Study questions on a nanobody against a DUF2917 domain-containing protein

The target is a DUF2917 domain-containing protein from an unclassified Rhizobacter, and the sequence used may be one domain of it. The binder is a nanobody, numbered sequentially along its chain. The structures and outcomes described here are all computed, not measured; they are plausible predictions that no experiment has checked.

Target sequence: MNTTDLHPAAISLRKGQIHRIRHGTGQRIEALNGCLWVTIDNDLRDVFVSPGEGFSIDRDADTLVSAMADSSFVVLEPL

Starting nanobody: QVQLVESGGGLVQAGDSLRVSCAGSGFIFSLRVLGWFRQAPGKEREFVASIFRNGKTDYADSVRGRFTISRDNAESMMYLQMNSLKPEDTAVYYCAAFTGPRSGTLDEDNYEYWGQGTQVTVSS

Predicted complex (target, then binder):
Amino acid sequence: MNTTDLHPAAISLRKGQIHRIRHGTGQRIEALNGCLWVTIDNDLRDVFVSPGEGFSIDRDADTLVSAMADSSFVVLEPL
Amino acid sequence: QVQLVESGGGLVQAGDSLRVSCAGSGFIFSLRVLGWFRQAPGKEREFVASIFRNGKTDYADSVRGRFTISRDNAESMMYLQMNSLKPEDTAVYYCAAFTGPRSGTLDEDNYEYWGQGTQVTVSS
Repeated sequence: MNTTDLHPAAISLRKGQIHRIRHGTGQRIEALNGCLWVTIDNDLRDVFVSPGEGFSIDRDADTLVSAMADSSFVVLEPL
Repeated sequence: QVQLVESGGGLVQAGDSLRVSCAGSGFIFSLRVLGWFRQAPGKEREFVASIFRNGKTDYADSVRGRFTISRDNAESMMYLQMNSLKPEDTAVYYCAAFTGPRSGTLDEDNYEYWGQGTQVTVSS
């Protein structure tokens, strides 16, 4: 099913909305607008991703991307 | 058992400052994201401020620039310094703690522990 997109579509979140990434190890979150609070289950880090920044998921657990303001981001596949 | 106890509320005049405090016990304070919420009569409880485990802070737009949240993990205390108080800041202020977001939306349902609240009244 579905073609792999070399230019993944941006995901938009309104302030307070949460996007879950399952099995995301190796994927990279890159913020386009707003501010993202990224957490991984059972991990104590509070990772904040501002526009132009990214975070590479480095734990084998679910990742939550929470919008601290109206935000947009992309999730890039590992190479 | 886990407890959060607020103190420092009271009656003040518009324009005054007031600091409310939250004492935590029964859990490791430094492992929690901490927050302040408030509830005015007849309204739903609303977010005021949060302070994350790495020290970053976030504020509701209505209080940004006037309120400052801080934490002292060694003393298991969280504070809310409220400056330039307005009558619309009148509310019961609650401290709260949680490990992190869960699915859905960031809201008060994500917080695991809550205090009983302290009343702040700002007269005009």

In the modelled complex, the starting nanobody uses all three of its binding loops, CDR1, CDR2 and CDR3. Its center rests on the target's W37, which is touched by binder residues V33 in CDR1, F52 in CDR2, and F98, P101 and L106 in CDR3. F52 also reaches the target's D46, F48 and M68, and binder K56 lies against F48. At one edge, binder L31 packs on the target's L44, while binder R53 forms a salt bridge with D46 and a hydrogen bond to the backbone of L44. At the other, binder G104 and L106 pair backbone to backbone with the target's I18 and G16.

What happens when K becomes R at position 56, in CDR2, and E becomes D at position 112, late in CDR3? Predicted binding is improved, and both edits are carried forward. R56 packs on the target's F48 just as K56 did, and position 112 has no steady target contact before or after. The contacts therefore don't explain the gain, and it can't be assigned to either edit.

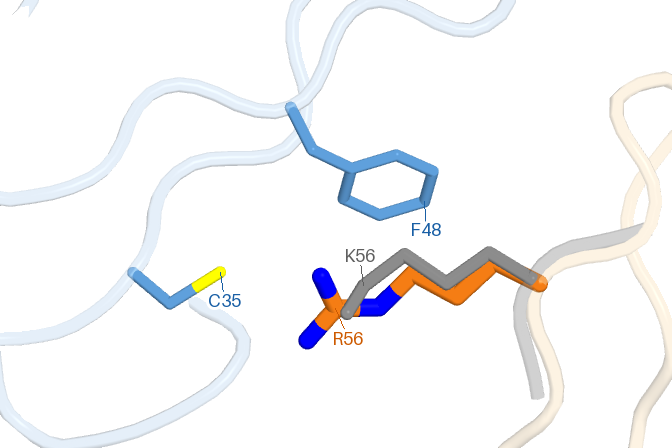
Close-up of K to R at position 56, with the old side chain in gray, the new one in orange and the target's C35 and F48 in blue. Each close-up shows one of several predicted models, with close polar atoms joined by dashes; some don't hold up in repeat predictions, and the text doesn't count them.

Next, try L to V at position 34, in CDR1, with G to R at position 100, in CDR3. Does the pair help? Predicted binding is weaker, so the running best stays. Neither original residue has a steady target contact. V34 makes none either, but R100 gains a salt bridge with the target's D41, a hydrogen bond to T39, and packing on T39, I40, D41 and L64. Binder P101 loses its packing on L64, which may be part of the cost, though the contacts alone don't settle it.

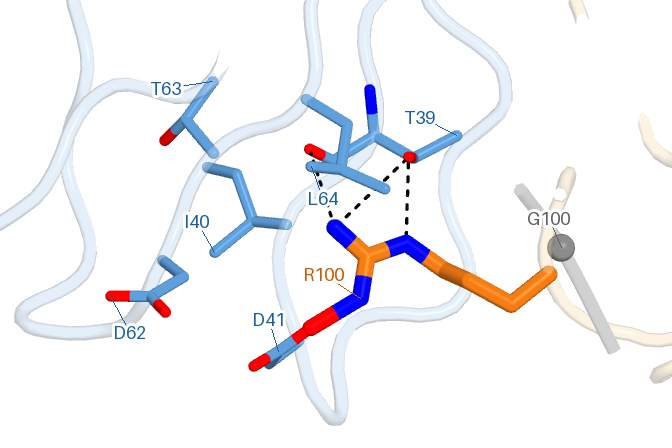
Close-up of G to R at position 100, with the target's T39, I40, D41, D62, T63 and L64.

How does the nanobody respond to R to F at position 56 together with L to E at position 106, in CDR3? The result is a large predicted loss, and neither edit is kept. R56 had packed on the target's F48; L106 had packed on G16, I18, W37 and S66 and paired with G16 through its backbone. With both edits, the model can't place the binder reliably. A likely factor is the negative charge of E106 in a spot where leucine had met nonpolar I18 and W37.

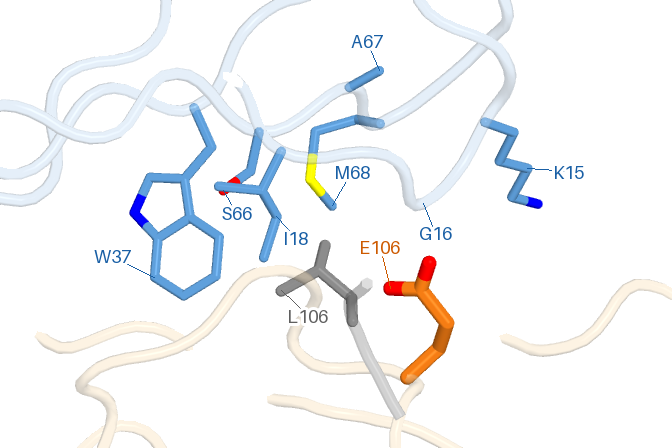
Close-up of L to E at position 106, with the variant laid onto the earlier design's pose and the target's K15, G16, I18, W37, S66, A67 and M68 drawn.

Would larger aromatic residues do better, with L to Y at position 31 and F to W at position 52? This pair is computed to be strongly unfavorable, and the running best is unchanged. L31 had packed on the target's L44, and F52 on W37, D46, F48 and M68. No dependable arrangement replaces those contacts. The added bulk may not fit, but the round doesn't show which edit does the harm.

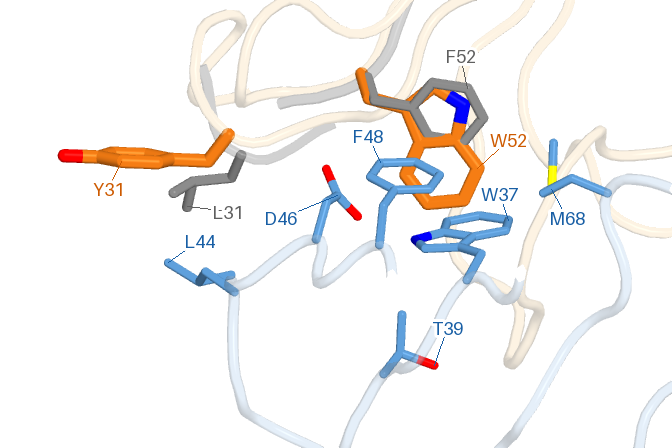
Close-up of F to W at position 52 and L to Y at position 31, with the variant laid onto the earlier design's pose and the target's W37, T39, L44, D46, F48 and M68 drawn.

Now consider two CDR3 edits, R to Y at position 102 and T to L at position 105. Where does predicted binding go? It is reduced, and the pair is dropped. R102 had only brushed the target's I18 and L64, whereas Y102 packs on D41 and N42 and bonds to the backbone of N42. T105 had lightly touched G16, Q17 and I18; L105 holds nothing steadily. Meanwhile, binder F98 loses W37, and the backbone pairings of G104 with I18 and L106 with G16 disappear. Those losses probably outweigh what Y102 gains.

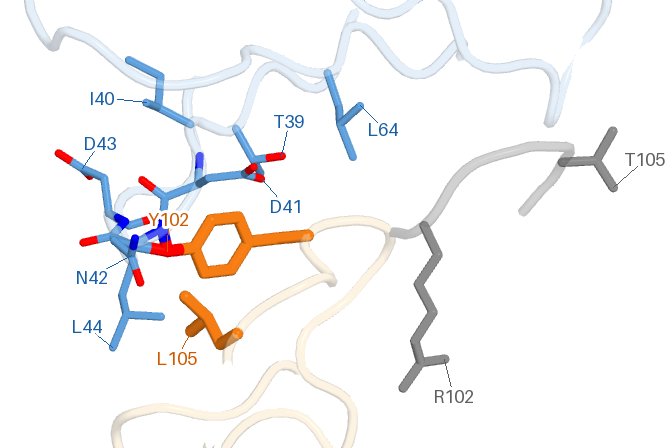
Close-up of R to Y at position 102 and T to L at position 105, with the old binder laid onto the new pose and the target's T39, I40, D41, N42, D43, L44 and L64 drawn.

What if R becomes I at position 56 while T becomes D at position 105? Predicted binding is again weaker, and the running best stands. I56 still packs on the target's F48, as R56 did. D105 packs on G16 and Q17, where T105 had made only light contact, yet binder G104 loses its backbone bond with I18. That lost bond is a plausible cause, though the edits were not tested apart.

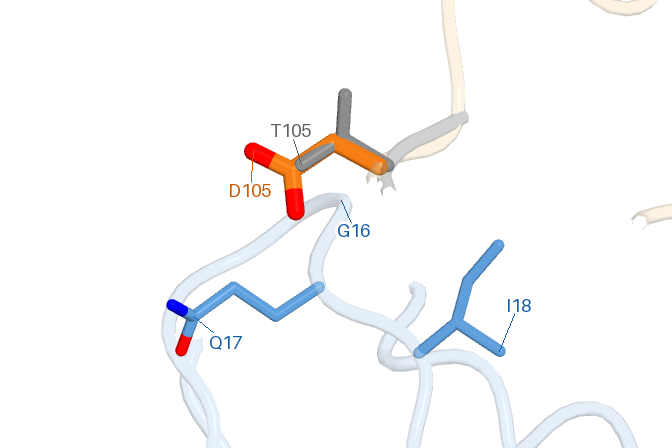
Close-up of T to D at position 105, with the target's G16, Q17 and I18.

Can CDR3 accept F to H at position 98 and G to E at position 104? The model computes a large predicted loss, so both are discarded. F98 had packed on the target's W37, and G104 had paired with I18 through its backbone. Neither contact can be relied on afterward. Histidine is more polar than phenylalanine, which may suit W37 less well, but E104 could equally be responsible.

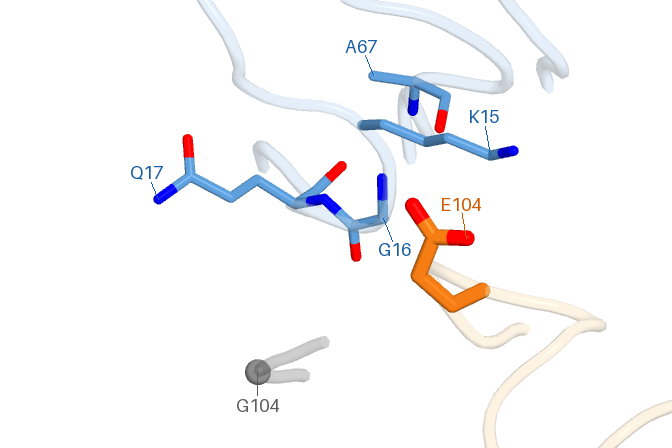
Close-up of G to E at position 104, with the variant laid onto the earlier design's pose and the target's K15, G16, Q17 and A67 drawn.

Consider V to N at position 33, in CDR1, and R to V at position 56. What does this do? Predicted binding is far weaker, and the running best remains. V33 had packed on the target's W37 and R56 on F48; the variant has no trustworthy pose. One likely problem is polar N33 replacing a nonpolar side chain against W37.

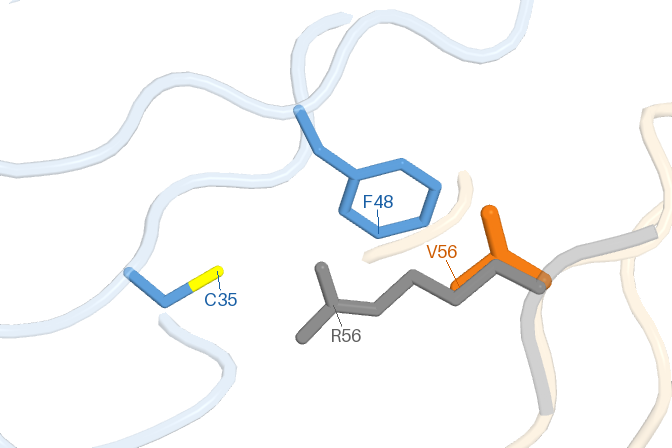
Close-up of R to V at position 56, with the variant laid onto the earlier design's pose and the target's C35 and F48 drawn.

Suppose F becomes L at position 52 and G becomes K at position 104. Is that tolerated? It is computed to be highly unfavorable, and neither edit goes forward. F52 had spanned the target's W37, D46, F48 and M68, and G104 had bonded to I18 through its backbone. The prediction no longer supports a definite pose. Leucine lacks the aromatic ring that F52 offered, which may matter here, but K104 is not ruled out.

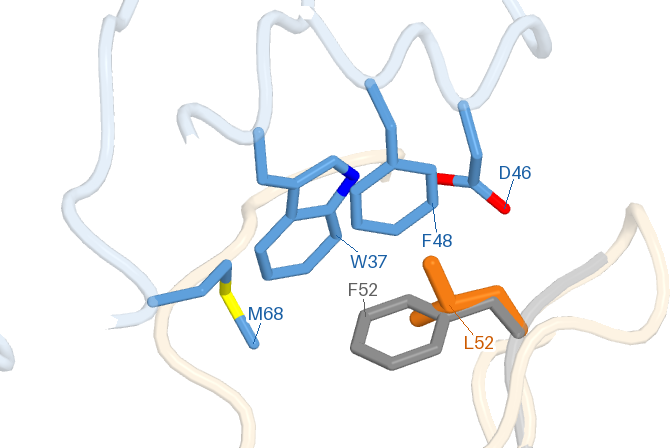
Close-up of F to L at position 52, with the variant laid onto the earlier design's pose and the target's W37, D46, F48 and M68 drawn.

What follows from R to K at position 56, which restores the starting residue, alongside R to Y at position 102? There is a large predicted loss, and the running best is kept. R56 had packed on the target's F48, and R102 had lightly met I18 and L64, but the new complex is too uncertain to read. Since K56 had a clear place in the starting design, Y102 is the likelier source of trouble, though that is only an inference.

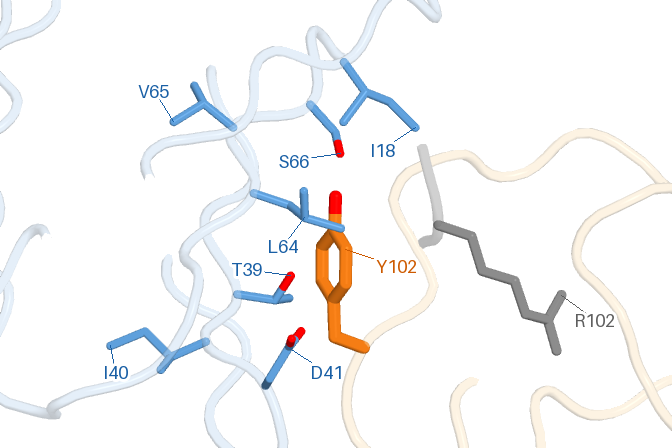
Close-up of R to Y at position 102, with the variant laid onto the earlier design's pose and the target's I18, T39, I40, D41, L64, V65 and S66 drawn.

G to R at position 100 returns, now with F to S at position 29, in CDR1. Does the new partner matter? This time predicted binding is improved, and both edits join the running best. The pose shifts. R100 forms salt bridges with the target's D41 and D62 and packs on D41 and L64, despite sitting near the like-charged R20. S29 only grazes L44, which F29 did not steadily touch. Binder R32 now packs on T39 and bonds to the backbones of D43 and R45. In exchange, L31 loses L44, F52 loses M68, and R53 loses its bond to the backbone of L44. The opposite charges around R100 probably help, but the earlier round shows that R100 does not guarantee a gain.

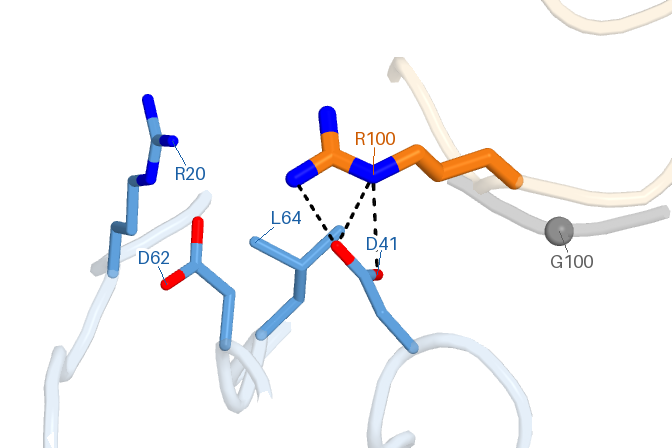
Close-up of G to R at position 100, with the target's R20, D41, D62 and L64.

How about P to A at position 101 and T to R at position 105, both in CDR3? The pair brings a large predicted loss and is rejected. P101 had packed on the target's W37, and T105, in the shifted pose, on K15. No reliable contacts remain to compare. R105 would bring a positive charge toward positively charged K15, a likely drawback, while the part played by A101 stays unknown.

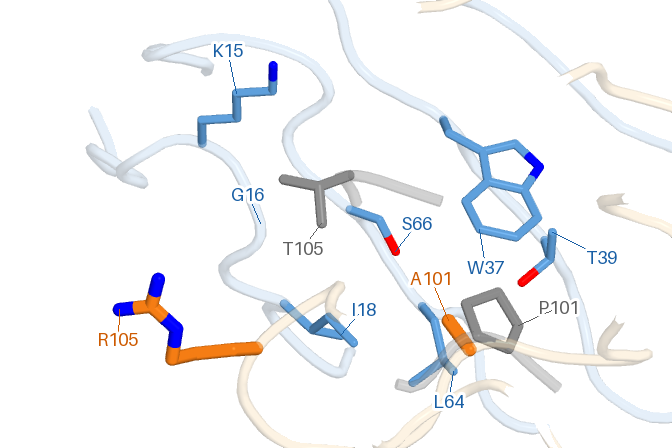
Close-up of P to A at position 101 and T to R at position 105, with the target's K15, G16, I18, W37, T39, L64 and S66.

What is the effect of I to F at position 28, in CDR1, with F to L at position 98? Predicted binding is much reduced, and the running best holds. Position 28 lacks a steady target contact either way, while L98 merely grazes the target's W37, where F98 had packed. Binder R32 trades T39 for L44, F52 trades D46 for M68, and R53 bonds to the backbone of L44 but no longer packs on that residue. Weaker contact with W37 may contribute, but the two edits can't be separated here.

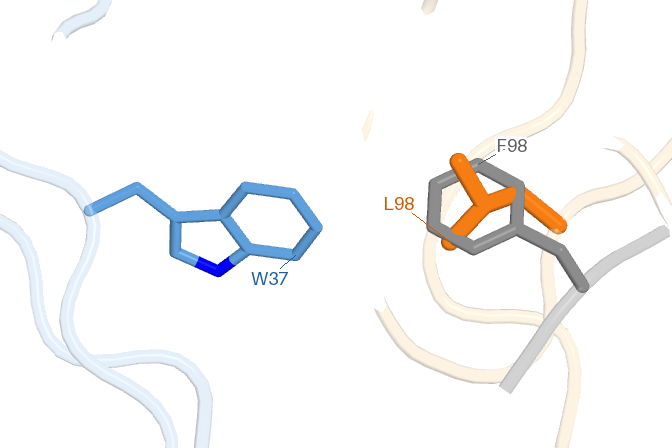
Close-up of F to L at position 98, with the target's W37.

Can positions without steady target contacts still matter? Test Y to F at position 111 and D to E at position 112, which restores the starting residue there. Predicted binding is far weaker, so neither is adopted. Both positions remain clear of the target, yet binder F52 exchanges D46 for M68, and R32 gains packing on L44. R53 gains a bond to the backbone of L44 but loses its packing there, and R100 is no longer close to R20. These shifts don't clearly explain so large a drop.

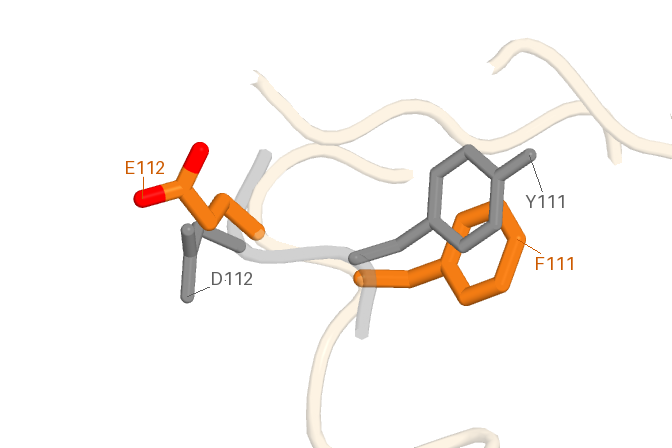
Close-up of Y to F at position 111 and D to E at position 112, with no target residue close enough to be drawn.

Now pair I to F at position 28 with Y to F at position 111. Which way does the prediction move? It moves toward weaker binding, and the running best is unchanged. Neither position steadily touches the target before or after. The one listed difference is that binder R100 no longer packs on the target's D41. That may account for some of the loss, but not with any certainty.

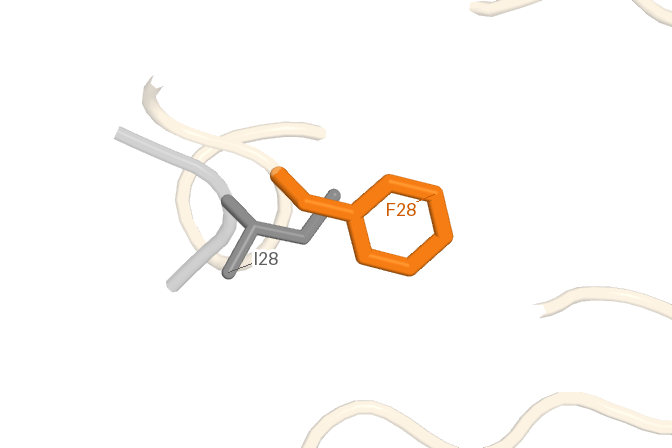
Close-up of I to F at position 28, with no target residue close enough to be drawn.

What if F becomes L at position 98 and Y becomes F at position 111, with I28 left alone? The result is a predicted gain, and both edits are carried forward. L98 packs on the target's W37, as F98 did, and position 111 still has no steady contact. Leucine probably works here because it is also nonpolar. Each edit had appeared in losing pairs, so the outcome depends on the combination.

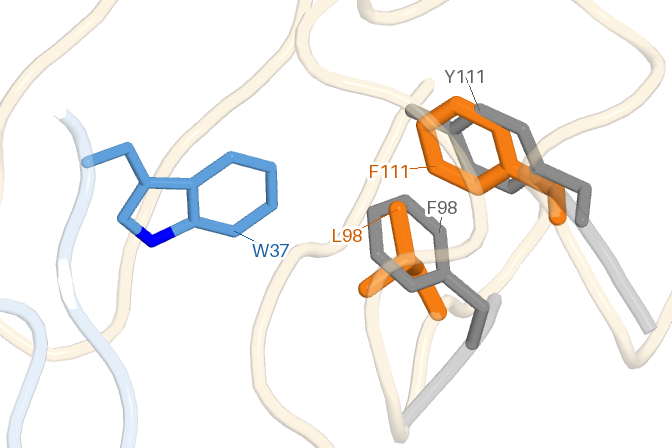
Close-up of F to L at position 98 and Y to F at position 111, with the target's W37.

Finally, what do S to T at position 30 and V to M at position 33, both in CDR1, do? They are computed to be strongly unfavorable, and the running best stays as it was. S30 had lightly touched the target's L44, and T30 does not. M33 still packs on W37, as V33 did. Methionine's larger size may be a poor fit, but the contacts don't explain the scale of the loss.

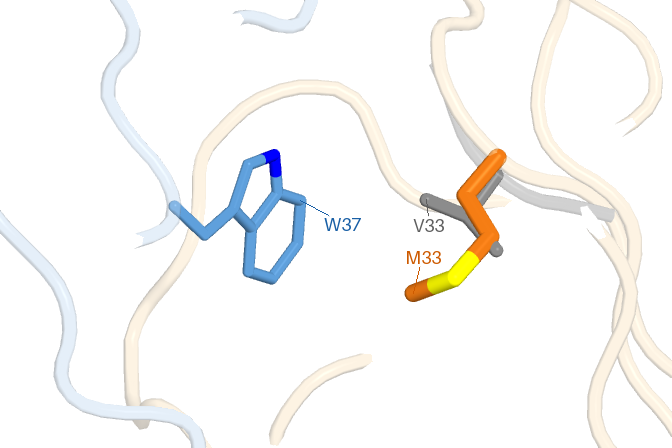
Close-up of V to M at position 33, with the target's W37.

The overall best is therefore the running best with L98 and F111. It differs from the starting nanobody by F to S at position 29, K to R at 56, F to L at 98, G to R at 100, Y to F at 111 and E to D at 112. Its predicted binding is far stronger than the starting design's, and its modelled interface is confident.

Final nanobody: QVQLVESGGGLVQAGDSLRVSCAGSGFISSLRVLGWFRQAPGKEREFVASIFRNGRTDYADSVRGRFTISRDNAESMMYLQMNSLKPEDTAVYYCAALTRPRSGTLDEDNFDYWGQGTQVTVSS

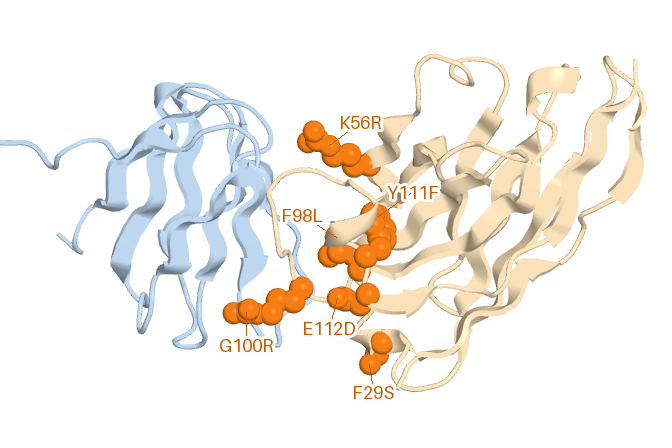
The whole final complex, with the target in pale blue, the binder in pale orange and the side chains that differ from the start shown as orange spheres.

What, then, does this target seem to want from a binder? The predictions favor a nonpolar center against the target's W37, supplied by binder V33, F52, L98, P101 and L106. Pairs that put N or M at 33, W or L at 52, H at 98, A at 101 or E at 106 all lose heavily, though each had a partner edit. Position 98 accepts leucine in one pairing but not in another. Around the center, the predictions favor positive charge facing the target's acidic residues: in the final model, binder R32 forms a salt bridge with D46, and R100 forms one with D41. R100's benefit still depends on its setting. Position 56 suits a side chain that can lie on F48, with arginine in the best design.

The predictions also favor keeping G104, whose backbone pairs with the target's G16 in the final model; the pairs with E or K there lose heavily. T105 is best left alone, since L, D and R all appear in losing pairs, and so is R102, since both pairs with Y lose. Lastly, residues away from the target deserve care: both pairs containing F28 lose, and changes at 111 and 112 accompany gains as well as losses that contacts alone can't explain.